Biochemist: How does a nanobody grip a surface where acidic side chains, which like water, sit beside greasy ones that avoid it? That is the problem at this site on a putative microplusin from Ixodes ticks.

The target: MKALLFTMTALLLCYSSVSLDYCELEYPDLHKWAVCVGLHSSVNLRTRILEVGKTLSCRNFLCTFGKFCLEGSPDMVLPVHFTAERIAELVTLWKECNLGN

The starting nanobody: QVQLQESGGGLVQPGGSLRLSCAASGSLDGAFRMGWYRQAPGKQRELVAAIAPGGFTKYADSVKGRFTISRDNAKNTVYLQMNSLKPEDTAVYYCTARNYVLFLAYWGQGTQVTVSS

Predicted starting complex, target first:
């Protein structure tokens, strides 16, 4: 029981320890990330990013994600603005948009 | 232009403590996310800690619970308190400041931290 529970906990932490840290990207790569999210996000996610961007006086996703980095780190800031489902989509896009750089 | 000046590095025994300081001078237009990276010989530069203008922090897993980043906005200075130092913490530590409105990034010259018995 303890070993199994510890193993399951470690696997969950491994999955949740996603390297969705776009704030540490070099700025050209942050730009590519923002463009890629804009092109490939679902309507649900894209609409929410636009809503949040409007409150930040942002006209594009680069501005929005940049201002998130001034608020804090993605693991702290994204849950303030997005549901877990939207964050999961961002994690998927992180892998798809950032694979093979 | 922003200039970053690190201080506080040195030689320390395992289990010891050091406090790094990084003073930013020059024209600080807008808010900056500040942080510390380190680079050991033969390794890639890695994030150690970052602090947002509002005070929210991020730490590398390898330093959580041992290192504390803080900032004094009145002095435009960021600090890294390093406790329980290990030989694997030996590296050149670089201060950074990044602006995400104008997308400007600044780096200090680095300060050596050596943890050795």

Structural biologist: The site combines the target's Asp21 and Glu24 with a helical patch containing Tyr27, Leu30, Leu62 and Leu70. Numbering is sequential along each chain, with no antibody scheme. All structures and binding outcomes here are computer predictions, not measurements.

Biochemist: What does Arg98→Gly + Tyr100→Phe do in the binder's CDR3?

Structural biologist: It ranks far worse than the starting design, with no reliable binding pose. Arg98 normally forms a salt bridge with the target's Glu24 and hydrogen bonds to the backbone of Cys23 and Leu25, which glycine cannot replace. Tyr100 also loses the hydroxyl that can bond to Cys23. This pair alone cannot apportion the blame.

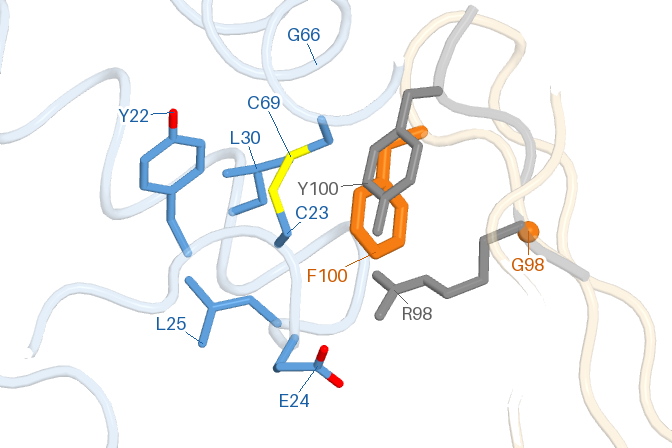
Arg98→Gly + Tyr100→Phe near target Cys23, Glu24 and Leu25, with old side chains gray, new ones orange and target residues blue. In every panel, a dashed line is a polar contact in that particular model; a bond that most other predictions lack is treated as absent in the text.

Biochemist: And Arg33→Leu + Lys58→Leu, in CDR1 and CDR2?

Structural biologist: Far worse than the start, and the variant cannot be placed confidently. Arg33 pairs with the target's Glu24 and bonds to the backbone of Cys69 and Gly72, while Lys58 pairs with Asp21. Leucines probably leave those acids short of partners.

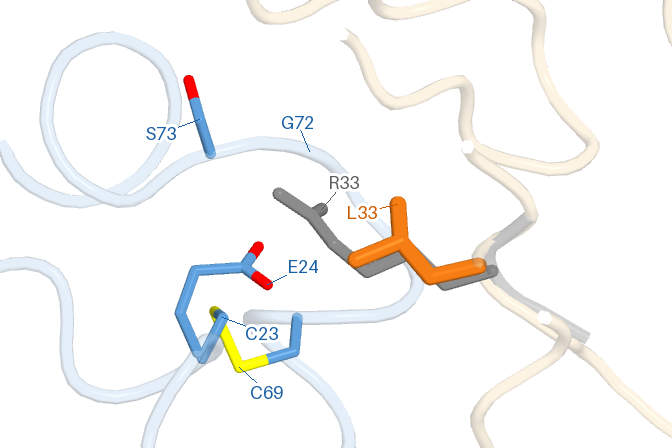
Arg33→Leu near target Glu24, Cys69 and Gly72, laid onto the earlier design's pose.

Biochemist: How about Asn99→Thr + Phe103→Met in CDR3?

Structural biologist: That is computed to be highly unfavorable, leaving no trustworthy pose. Asn99 bonds to the target's Tyr27 through its backbone, and Phe103 rests against Tyr27 and Leu62. Branched threonine may alter the loop, or flexible methionine may fit less well than a ring.

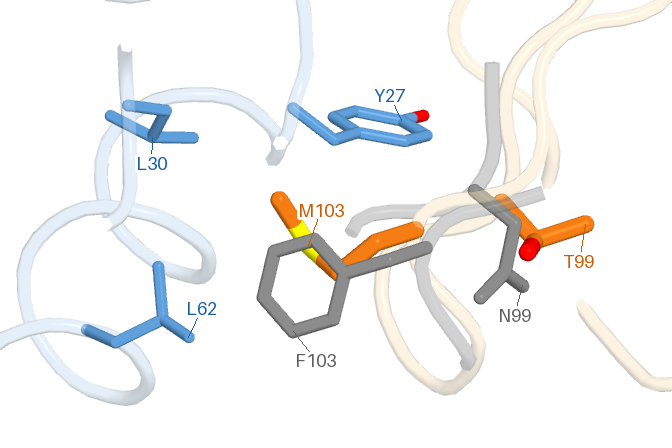
Asn99→Thr + Phe103→Met near target Tyr27 and Leu62, laid onto the earlier design's pose.

Biochemist: What comes of Ala31→Ser in CDR1?

Structural biologist: It ranks better and becomes the best design so far. Both residues only graze the target's Leu70. Elsewhere, Phe56 gains packing on Gly72 and Arg98 on Glu24, while Leu104 loses a backbone bond to Tyr27, so the benefit may be indirect.

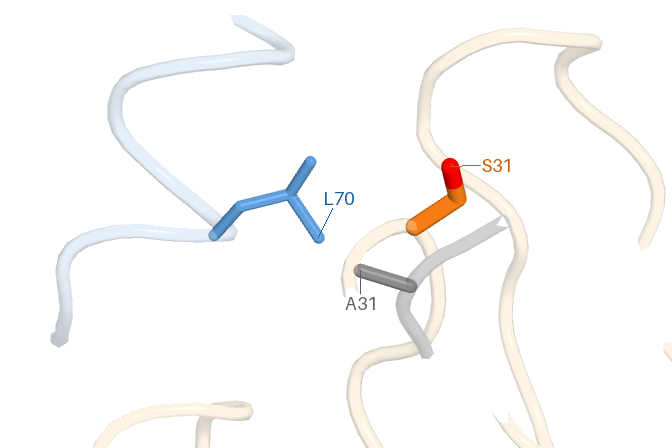
Ala31→Ser beside target Leu70.

Biochemist: With Ser31 carried forward, what about Phe103→Ile?

Structural biologist: The ranking is about the same, so Phe103 stays. The ring reaches the target's Tyr27, Leu62 and Gly66, whereas isoleucine reaches only Tyr27. A new salt bridge from framework Arg45 to target Glu26 may help offset that, although Arg33 loses its bonds to the target backbone.

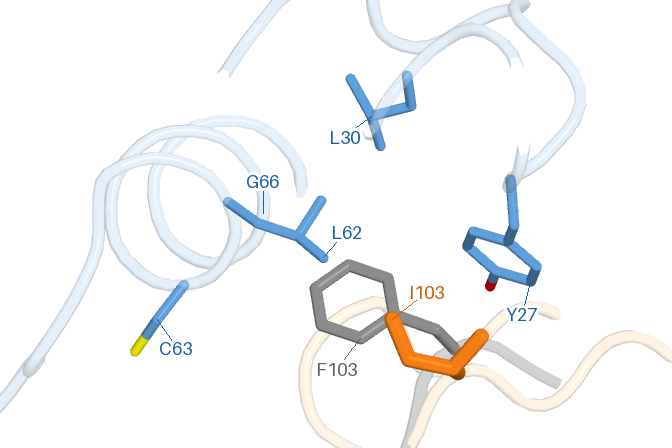
Phe103→Ile among target Tyr27, Leu62 and Gly66.

Biochemist: And Pro53→His in CDR2?

Structural biologist: It ranks far worse than the best design so far. Proline sits against the target's Leu70, which histidine hardly reaches, and Arg98 loses its salt bridge to Glu24. The larger, polar ring may shift how the nanobody sits.

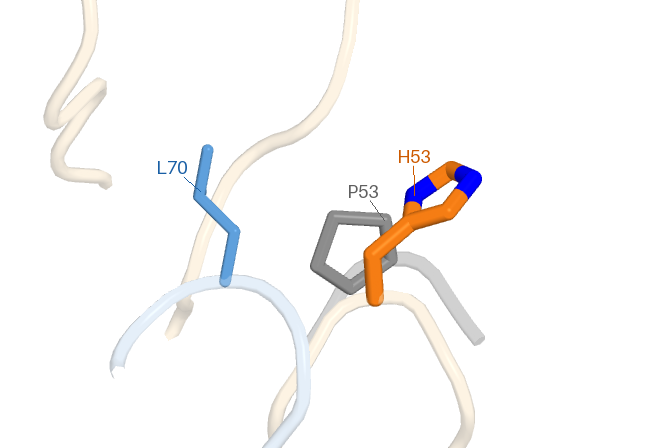
Pro53→His beside target Leu70.

Biochemist: How does Leu104→Tyr fare in CDR3?

Structural biologist: It is computed to be favorable, and is kept. Either residue just brushes the target's Tyr27. Neighboring Phe103 now reaches Leu30, while Arg33 gives up its bonds to Cys69 and Gly72. The contacts offer no clear explanation.

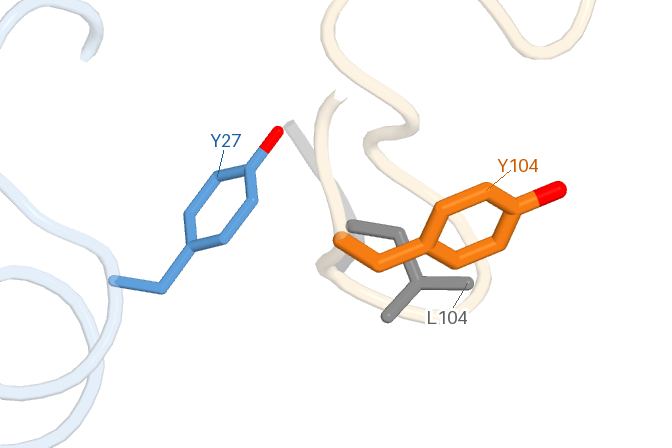
Leu104→Tyr beside target Tyr27.

Biochemist: What about Arg98→Ser?

Structural biologist: Far worse, with no dependable pose. Serine is uncharged and too short to take over arginine's salt bridge to the target's Glu24, its backbone bonds and its packing on Tyr27. This single mutation shows how much the predicted binding depends on Arg98.

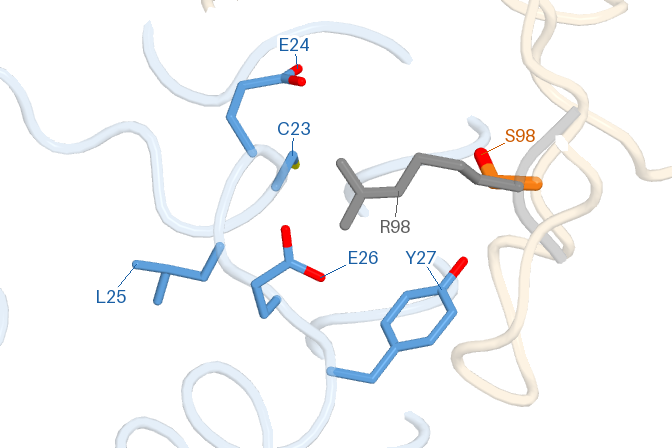
Arg98→Ser near target Cys23, Glu24, Leu25 and Tyr27, laid onto the earlier design's pose.

Biochemist: And Pro53→Val + Gly54→Lys in CDR2?

Structural biologist: The ranking barely moves, and neither is kept. Valine loses proline's contact with the target's Leu70, and position 54 has no lasting contact before or after. That suggests histidine's trouble at 53 goes beyond losing Leu70, though Lys54 complicates the comparison.

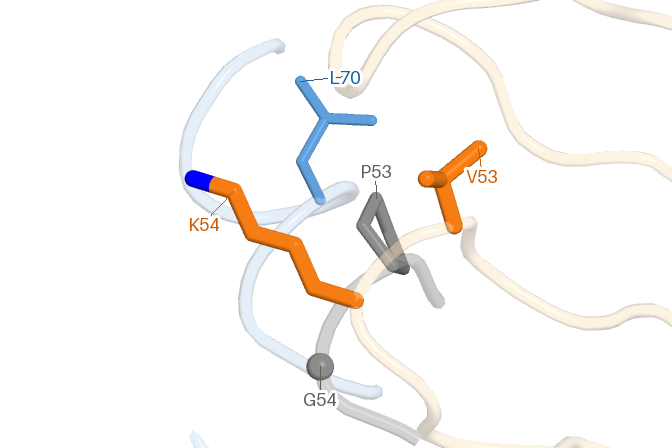
Pro53→Val + Gly54→Lys near target Leu70.

Biochemist: What does Tyr100→Phe do by itself?

Structural biologist: It ranks better, giving a new best design so far. The ring still lies against the target's Tyr27, Gly66, Cys69 and Leu70, despite losing the hydrogen bond to Cys23 and packing on Cys23 and Leu30. Lys58 also gains a salt bridge to Glu24. Perhaps the hydroxyl costs more to bury than its bond repays. Arg98→Gly now looks the likely culprit in the earlier pair.

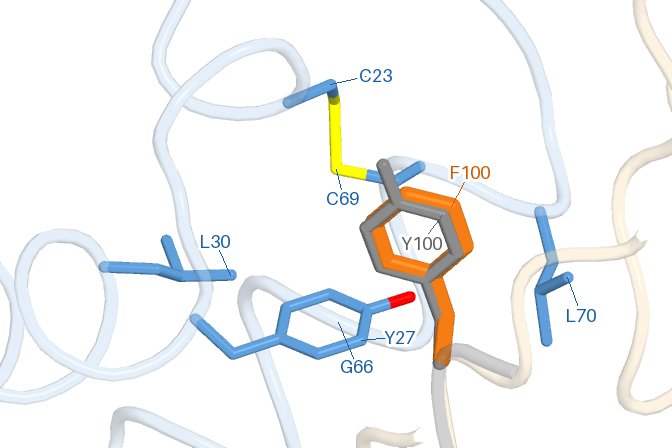
Tyr100→Phe among target Cys23, Tyr27, Gly66, Cys69 and Leu70.

Biochemist: How about Ala105→Arg in CDR3?

Structural biologist: It is computed to be unfavorable. Alanine makes no persistent contact, and arginine adds a salt bridge to the target's Glu26, so the contacts do not explain the drop. A charge pair can yield little when both partners must shed water to form it.

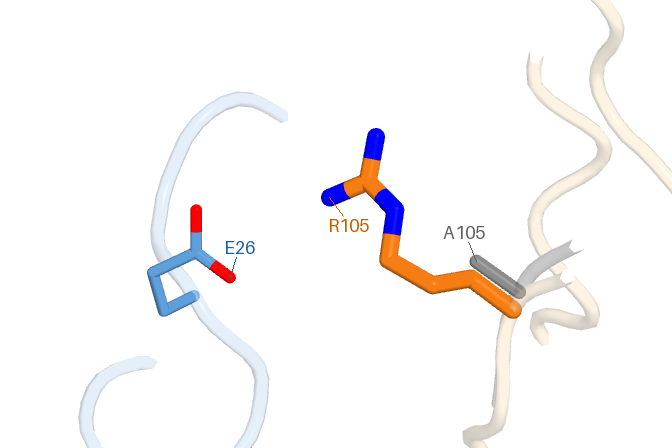
Ala105→Arg beside target Glu26.

Biochemist: And Phe100→Leu?

Structural biologist: This variant ranks far worse and has no convincing pose. Leucine is hydrophobic too, but the patch between the target's Tyr27 and Leu70 seems to need the broad, flat ring that phenylalanine and tyrosine share.

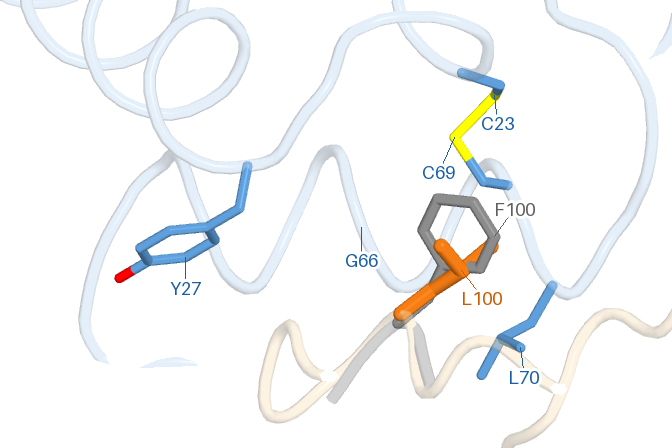
Phe100→Leu among target Tyr27, Gly66, Cys69 and Leu70.

Biochemist: What happens with Arg33→Val?

Structural biologist: It is computed to be very unfavorable, and the pose becomes uncertain. Arg33's remaining contact is its salt bridge to the target's Glu24, which short, neutral valine cannot make. That charge pair appears important even with Arg98 and Lys58 present.

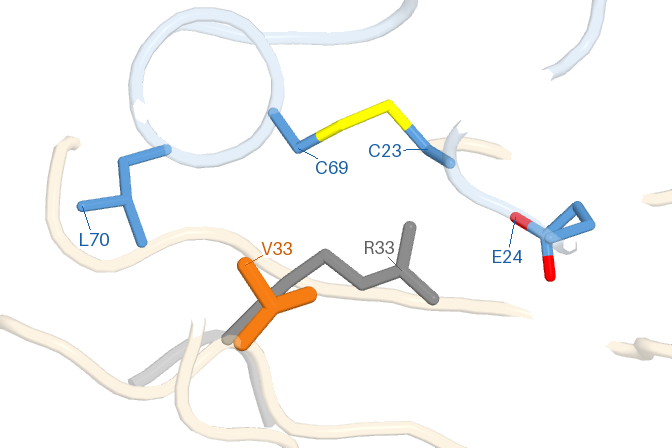
Arg33→Val near target Glu24.

Biochemist: And Ala52→Thr + Phe56→Tyr in CDR2?

Structural biologist: The pair ranks better, and both are carried forward. Threonine settles against the target's Leu70, which alanine only skims. Phe56 by now scarcely meets Glu71 and Gly72, whereas tyrosine lies along Gly72, Ser73 and Met76 and hydrogen bonds to Ser73. Either or both could supply the gain.

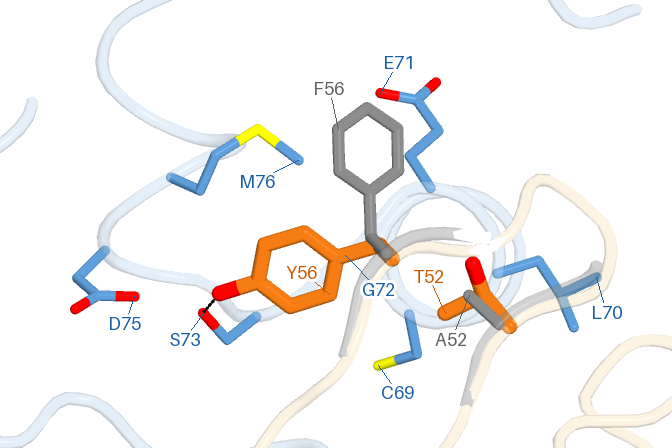
Ala52→Thr + Phe56→Tyr near target Leu70, Gly72, Ser73 and Met76.

Biochemist: What of Phe32→Tyr in CDR1 + Phe100→Arg?

Structural biologist: They rank far worse, with no credible pose. Phe32 only grazes the target's Leu70, while Phe100 fills the nonpolar patch beside Tyr27. A charge in that patch is the likelier cause, although the pair leaves it unproven.

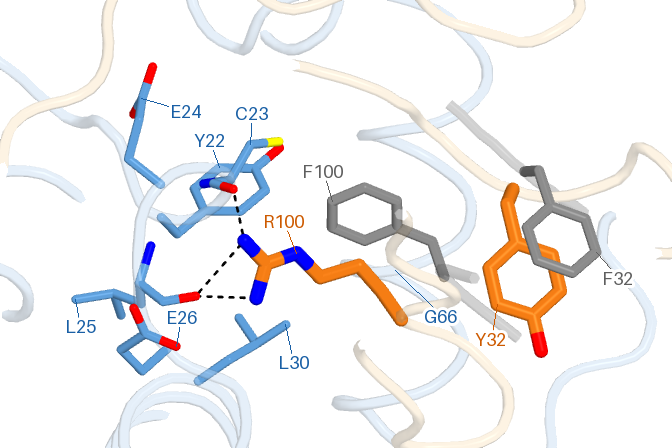
Phe32→Tyr + Phe100→Arg near target Cys23, Glu24, Leu30 and Gly66.

Biochemist: And Thr52→Trp?

Structural biologist: It ranks worse, so threonine stays. Tryptophan keeps the contact with the target's Leu70, adds Gly72 and Ser73, and bonds to the Cys69 backbone. Arg45 gains a salt bridge to Glu26, but Lys58 loses its own to Glu24. The bulk may disturb the charged cluster.

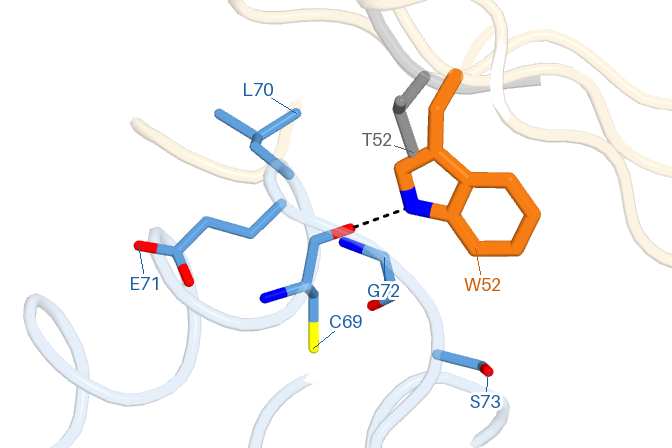
Thr52→Trp near target Cys69, Leu70, Gly72 and Ser73.

Biochemist: Which design comes out on top overall?

Structural biologist: The one carrying Ala31→Ser + Ala52→Thr + Phe56→Tyr + Tyr100→Phe + Leu104→Tyr. It ranks far better than the start, with a confidently predicted interface.

Its sequence: QVQLQESGGGLVQPGGSLRLSCAASGSLDGSFRMGWYRQAPGKQRELVAAITPGGYTKYADSVKGRFTISRDNAKNTVYLQMNSLKPEDTAVYYCTARNFVLFYAYWGQGTQVTVSS

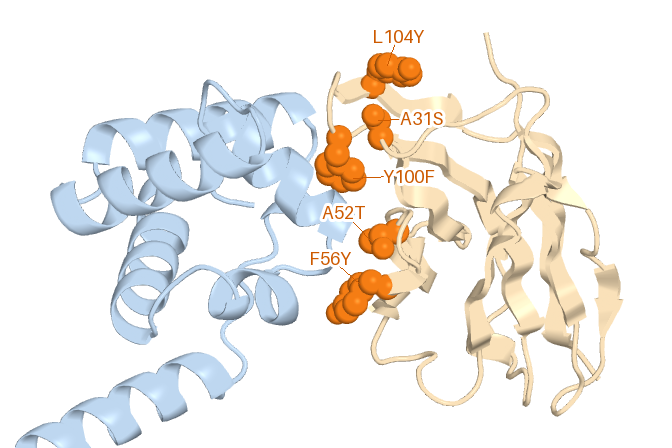
The whole final complex, with the target pale blue, the binder pale orange and side chains that differ from the start as orange spheres.

Biochemist: So what does this target want from a binder?

Structural biologist: The predictions favor positive charge around the target's Glu24, above all from Arg33 and Arg98, supported by Lys58, which also pairs with Asp21, and by a hydrogen bond from framework Tyr37. They favor an aromatic ring at binder position 100, preferably phenylalanine, between the target's Tyr27 and Leu70. Beside it, position 103 suits phenylalanine and tolerates isoleucine. In CDR2, compact Thr52 and Pro53 meet Leu70, with Tyr56 along the Ser73 loop. Ser31 and Tyr104 help with little direct contact.

The predictions argue against short, neutral residues at 33 or 98, leucine or probably a charge at 100, tryptophan at 52, histidine at 53 and arginine at 105. Preserving the Glu24 charge pairs and the aromatic fit appears to matter more than adding contacts.